Engineer: The target is a DUF2442 domain-containing protein from Coriobacteriia: MAVPEWVVREAAPHEDYTIELVFADGQHRVFDAAPLLEESFYKPLRQLPRFLSARVECGTVVWDDDLDIAPETLYERSRVA

The starting binder is this nanobody: QVQLQESGGGLVQAGGSLRLSCAASGGTSSILLVGWFRQAPGKEREFVAASRWYGRTTYYADSVRGRFTISRDNAKNTVYLEMNSLKPEDTAVYYCAAITDEDSDPYRPEEYDFWGQGTQVTVSS

The two are predicted to dock like this:
């Protein structure tokens, strides 16, 4: 039963609105969340404590109040650390 | 305890569409994710799609991406699988299942805690 490479295993959010990620393929990547903050759904994350609530749930990053993001998006838009 | 009941299966011609429903009851506040799996005769149960219960992230197997859409109506405690452009190889018993542990992997059937009884989908050529 193959697990896709984009499944998130670890997430560490930072005060500069980046998230350090470890994926199922073992890659360490950094996701810049600042562009997300222009989207209506993600505007609550402009409040830093809200952004810093980021954590892994079921293979992706989630925040308080039911905010989440597709793991493929995190994988596709992040940069190798 | 979470209980899941599938409905909406049936016989459809290739190229057709079908919508499956998975109604959840009992302890539904503990559900983190509901997924669909399918099992054809002589094959292992395979992942189809999943949706977070609280949030909007969805997951799809590559074989169904672009043809199937998962959605939910939490007011009805129900998850839907809209299946379009159906092919004979989509023929299987479809099961819905629920995850209640945040460390679980949505792609692995052994990590799902609760399962429905299954509904048959048959796609004729």

Analyst: All structures and binding outcomes here come from computed models of the complex, not from measurement.

Engineer: With residues numbered sequentially along each chain, the first trial is E102->P/D105->L/Y107->I in the binder's CDR3. How does it fare?

Analyst: Predicted binding is stronger, and this becomes the working design. L105 gives up aspartate's salt bridge with target R9 but touches target V7 as well as V3. P102 loses contact with target E57 while keeping the backbone hydrogen bond to C58. I107 still meets target P4, without tyrosine's V7 contact or hydrogen bond to W6. Leucine plausibly suits the target's nonpolar N-terminal loop, though no single replacement can take the credit.

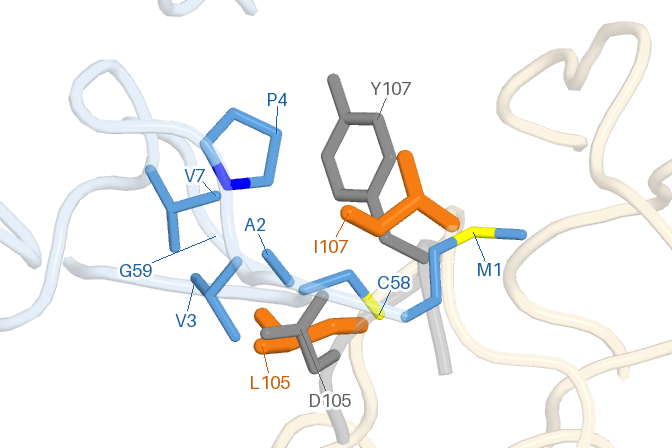
Y107->I and D105->L near target V3, P4 and V7, with old side chains gray, new ones orange and target residues blue. Only one of the repeated predictions is pictured each time, with dashes for its possible hydrogen bonds; the discussion ignores those that don't recur across predictions.

Engineer: What about Y54->L/T57->R/Y59->F, in CDR2?

Analyst: The calculation strongly disfavors it. In the working design, Y54 rests against target D66, T57 hydrogen-bonds to target D68 and touches A70, and Y59 lies against target W6 and P71. The variant cannot be placed reliably, so its contacts are unknown. Arginine may be too long for the space threonine occupies.

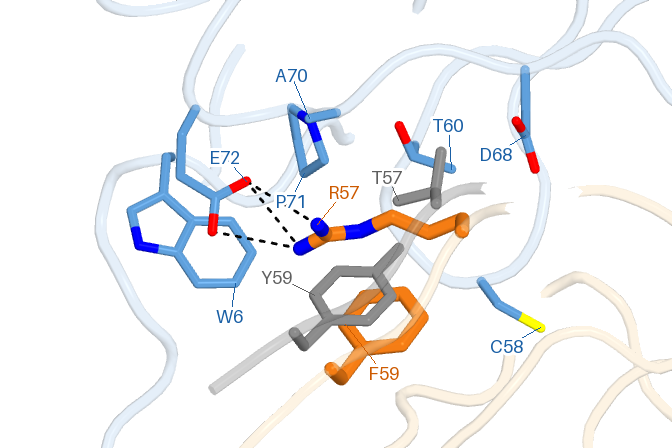
T57->R and Y59->F with target W6, D68, A70 and P71.

Engineer: And G55->Y/T57->I/I107->R, across CDR2 and CDR3?

Analyst: Predicted binding is much weaker, again with no trustworthy arrangement of the complex. Binder G55 only grazes target D66 and D68, and I107 sits against target P4. A ring replacing glycine could distort the loop, and a charge may suit the proline poorly, but the effects cannot be separated.

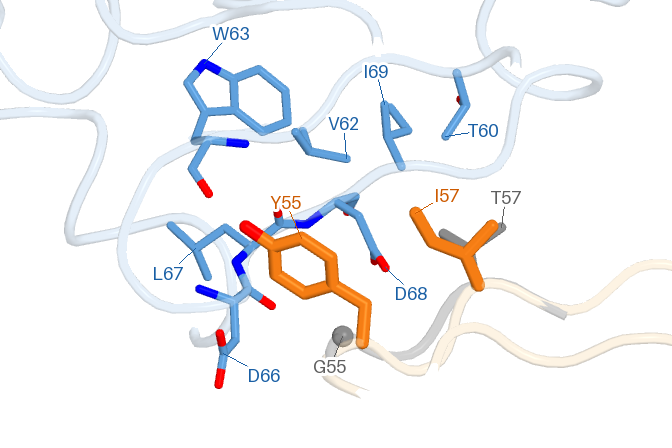
T57->I and G55->Y overlaid on the earlier design's pose, near target D66, D68 and I69.

Engineer: How does Y54->K/T57->I/Y59->H compare?

Analyst: It comes out about level in the calculation and is not kept. K54 still touches target D66, and H59 still meets target W6 and P71. I57 loses threonine's side-chain hydrogen bond to target D68, keeps the backbone one, and fits against D68, I69 and A70. Isoleucine can therefore be accommodated, which points toward the other replacements in the previous trial.

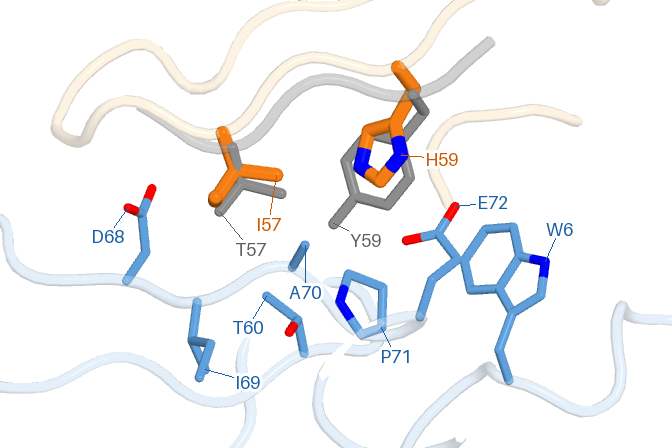
T57->I and Y59->H among target W6, D68, I69, A70 and P71.

Engineer: What does R56->L do by itself in CDR2?

Analyst: It weakens predicted binding. Like arginine, leucine lies against F41 in a target helix and makes a backbone hydrogen bond to target D68. Elsewhere, binder L33 loses touch with target C58, but the contacts do not clearly explain the decline.

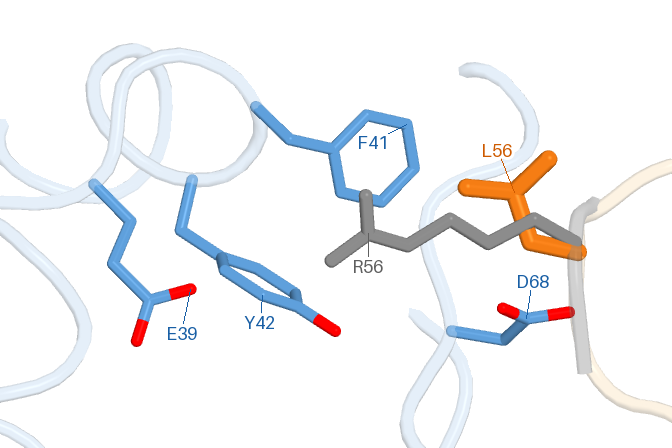
R56->L beside target E39, F41, Y42 and D68.

Engineer: Suppose CDR1 and CDR2 change together, with L32->I/G55->R/Y59->S?

Analyst: That is heavily disfavored by the calculation. The new binder arginine forms a salt bridge with target E57 and hydrogen bonds to the backbone of target W63 and L67, but it also approaches the target's own positively charged R55. Binder R52 loses its E57 salt bridge and picks up contacts with target C58, while binder I32 and L33 both lose C58. S59 trades target P71 for a hydrogen bond to E72. The added contacts seem to come at the expense of more useful ones.

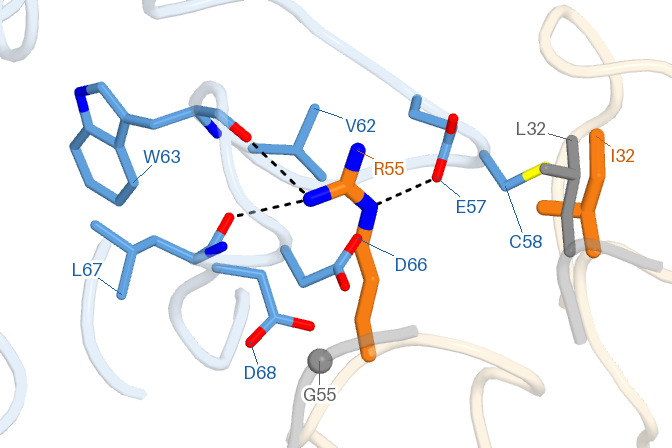
G55->R and L32->I with target E57, C58, W63 and L67.

Engineer: What happens with L33->F/T57->V/S104->T, one replacement in each CDR?

Analyst: Predicted binding is essentially unchanged, so the working design stays. F33 touches target C58 as leucine does, and T104, like serine, only brushes the target there. V57 exchanges the side-chain hydrogen bond to target D68 for packing against D68 and I69. A level result could conceal opposing effects.

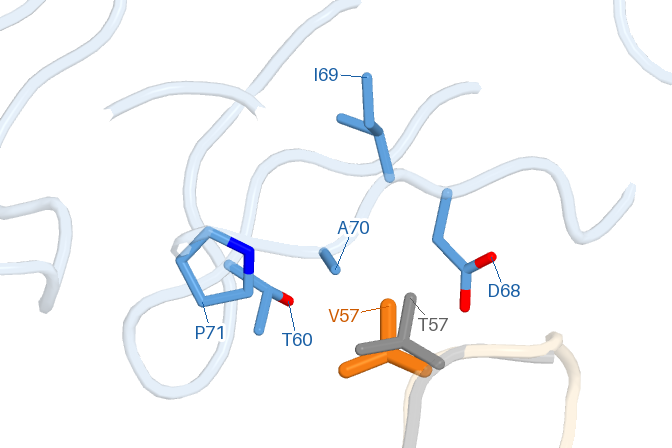
T57->V near target T60, D68, I69 and A70.

Engineer: Then what about T57->V alone?

Analyst: The calculation favors it, and it joins the working design. Valine has nearly threonine's shape, with a methyl in place of the hydroxyl. It loses that hydroxyl's bond to target D68, retains the backbone bond and nestles against D68, I69 and A70. Binder R52 also gains contact with target V62. Nonpolar packing seems worth more here than a polar group that must shed water to bind. The previous trial's other replacements apparently offset this gain.

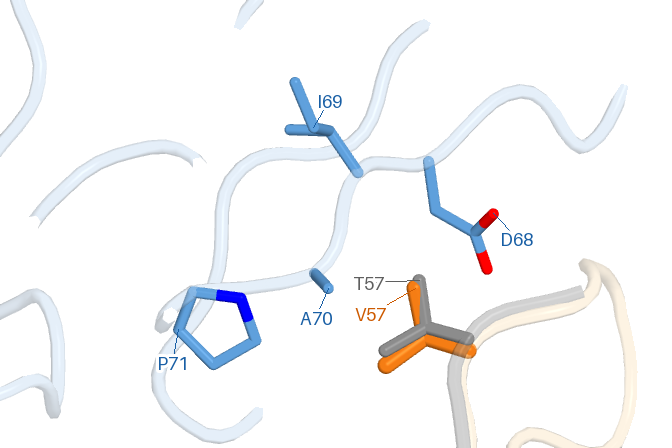
T57->V against target D68, I69, A70 and P71.

Engineer: From there, how does Y54->L do?

Analyst: It makes no appreciable difference to predicted binding, and Y54 stays. Leucine leans on target D66 just as tyrosine does, suggesting that this contact needs neither the ring nor its hydroxyl.

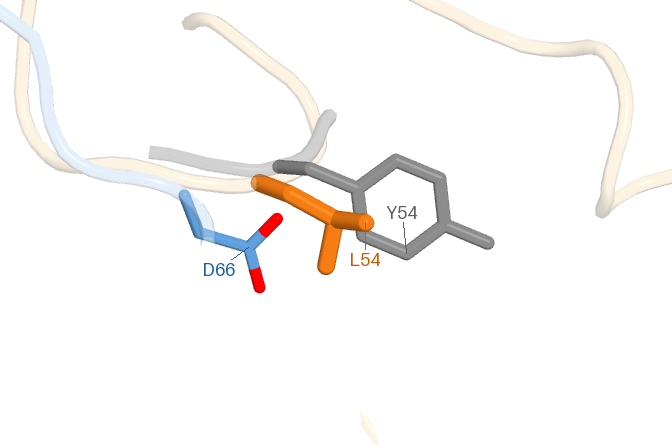
Y54->L next to target D66.

Engineer: Back in CDR3, what comes of I107->L?

Analyst: Stronger predicted binding, so L107 is carried forward. Isoleucine contacts target P4, whereas leucine reaches both P4 and W6. The two are equal in size, but leucine branches farther from the backbone, which probably places its methyl groups better against the tryptophan.

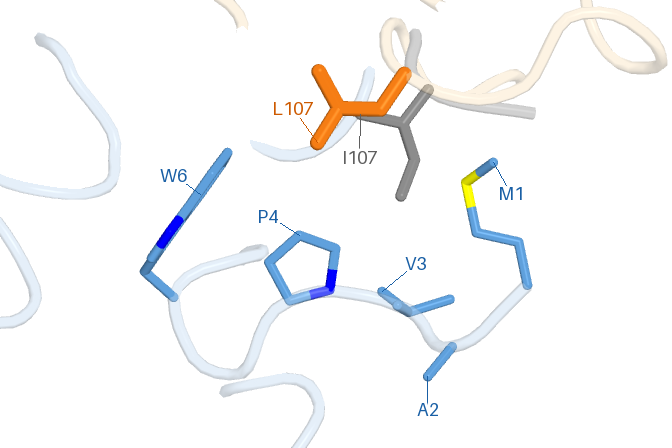
I107->L with target M1, A2, V3, P4 and W6.

Engineer: And L32->H, in CDR1?

Analyst: Predicted binding is far weaker. Binder L32 lies against target E57 and C58, where a strand gives way to a loop. With histidine, the model finds no dependable placement for the nanobody. A flat, polar ring may be a poor substitute for leucine's nonpolar branches.

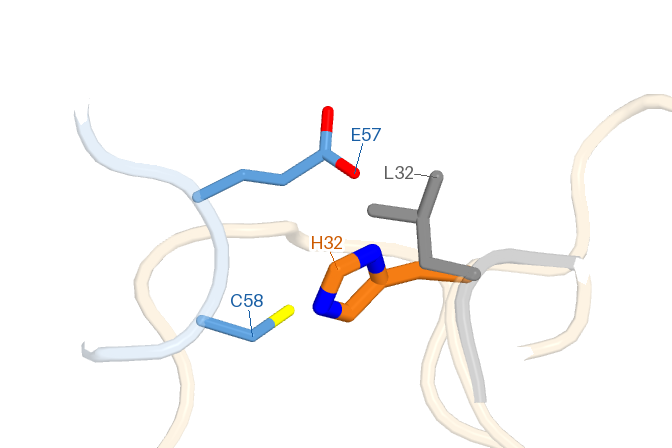
L32->H superimposed on the earlier design's pose, beside target E57 and C58.

Engineer: What about L32->F at the same position?

Analyst: It too is sharply disfavored by the calculation. Leucine's contacts with target E57 and C58 disappear, phenylalanine finds no consistent partner, and the nanobody shifts on the target. Since phenylalanine is also hydrophobic, the site appears to select for size and shape.

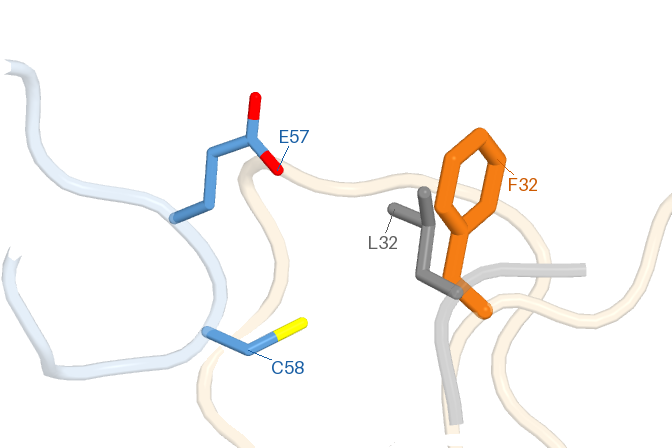
L32->F with target E57 and C58.

Engineer: How does Y54->W/S104->R/P106->L, spanning CDR2 and CDR3, turn out?

Analyst: Predicted binding drops a long way. The replaced positions change their contacts little: W54 still meets target D66, and R104 and L106 skim target C58 like their predecessors. Elsewhere, binder L107 loses target W6 and picks up M1, and binder L33 loses target C58. Removing a rigid proline might reshape CDR3, but this trial does not isolate that effect.

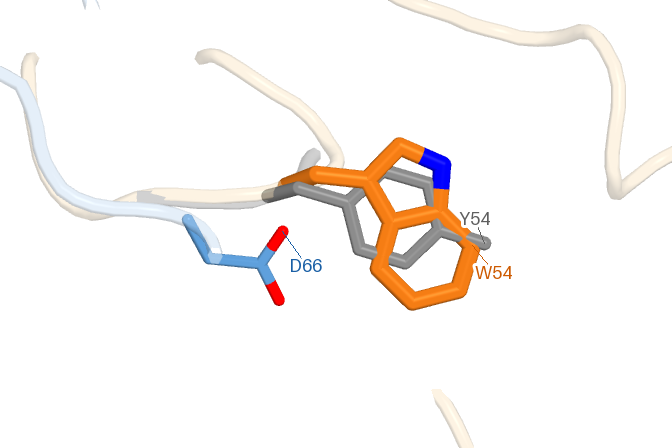
Y54->W beside target D66.

Engineer: What is the effect of Y59->F alone?

Analyst: The calculation has no real preference, so tyrosine remains. Phenylalanine preserves the packing against target W6 and P71, suggesting that the hydroxyl adds little. With Y54->L also neutral alone, T57->R becomes the likeliest cause of the second trial's decline, although the working design has changed since then.

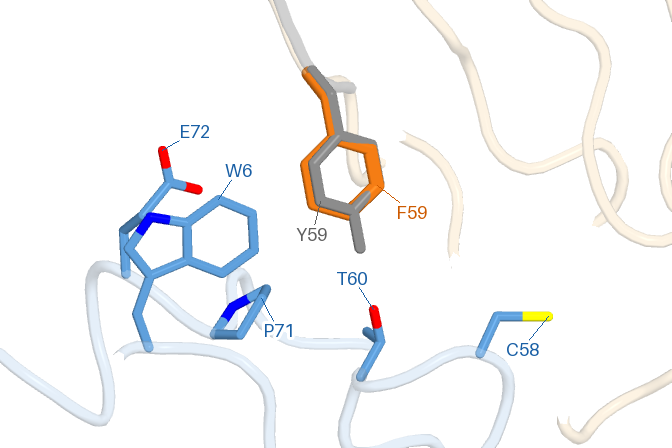
Y59->F near target W6, T60, P71 and E72.

Engineer: And R56->F?

Analyst: Predicted binding holds about steady, and the replacement is not adopted. Phenylalanine keeps the contact with target F41 and the backbone bond to D68, so a positive charge seems unnecessary. Binder L33 loses target C58 here too, so that loss alone cannot explain the R56->L result. Perhaps the flat groups of arginine and phenylalanine suit F41 better than leucine does.

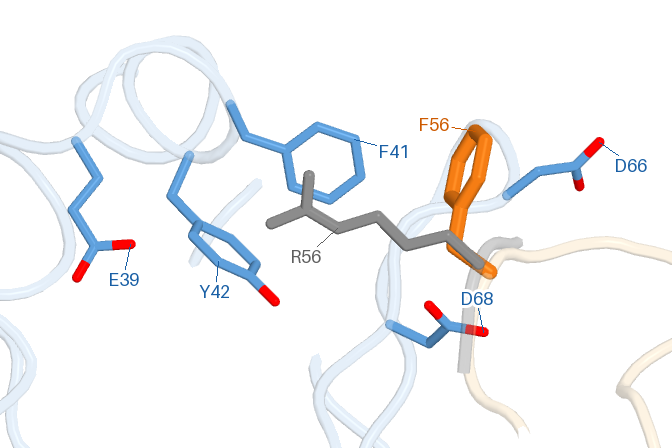
R56->F alongside target E39, F41, Y42 and D68.

Engineer: What does V57->T/P102->K/L105->D give?

Analyst: Much weaker predicted binding. T57 regains its side-chain hydrogen bond to target D68, and D105 its salt bridge with target R9, but valine's packing along target D68 to A70 and leucine's against V3 and V7 are lost. K102 keeps the backbone bond to target C58 and touches E57, which binder L32 no longer reaches. This fits a preference for nonpolar side chains, though only position 57 has a separate trial supporting it.

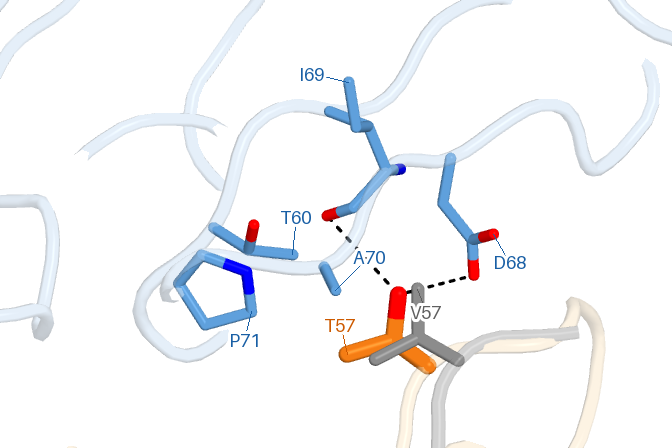
V57->T with target T60, D68, I69 and A70.

Engineer: Which design is best overall?

Analyst: The one carrying T57->V/E102->P/D105->L/Y107->L. Its predicted binding is far stronger than the starting nanobody's, and its interface is modelled with confidence.

Its sequence is: QVQLQESGGGLVQAGGSLRLSCAASGGTSSILLVGWFRQAPGKEREFVAASRWYGRVTYYADSVRGRFTISRDNAKNTVYLEMNSLKPEDTAVYYCAAITDPDSLPLRPEEYDFWGQGTQVTVSS

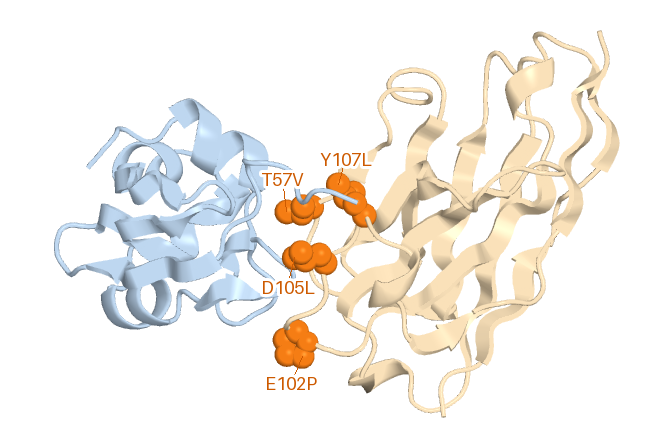
The whole final complex, with the target pale blue, the binder pale orange and side chains that differ from the start as orange spheres.

Engineer: What does this target want from a binder?

Analyst: The predictions favor closely fitting nonpolar side chains around a few retained polar contacts. Target E57 and C58 are met by binder L32, with L33 also against C58 and P102 bonded to its backbone. Binder R52 forms salt bridges with target E57 and D68, though no trial replaces it. Valine at binder position 57 suits target D68 to A70, and leucines at 105 and 107 cover target V3, P4, W6 and V7.

There is more freedom at binder position 54, which accepts leucine, at 59, where tyrosine or phenylalanine serves, and at 56, which takes arginine or phenylalanine. The predictions argue against leucine at 56 and especially histidine or phenylalanine at 32. Less certainly, because the evidence comes from combined replacements, they disfavor bulky residues at 55, arginine at 57 or 107, losing the ring at 59 or the proline at 106, and trading nonpolar packing in CDR3 for charge.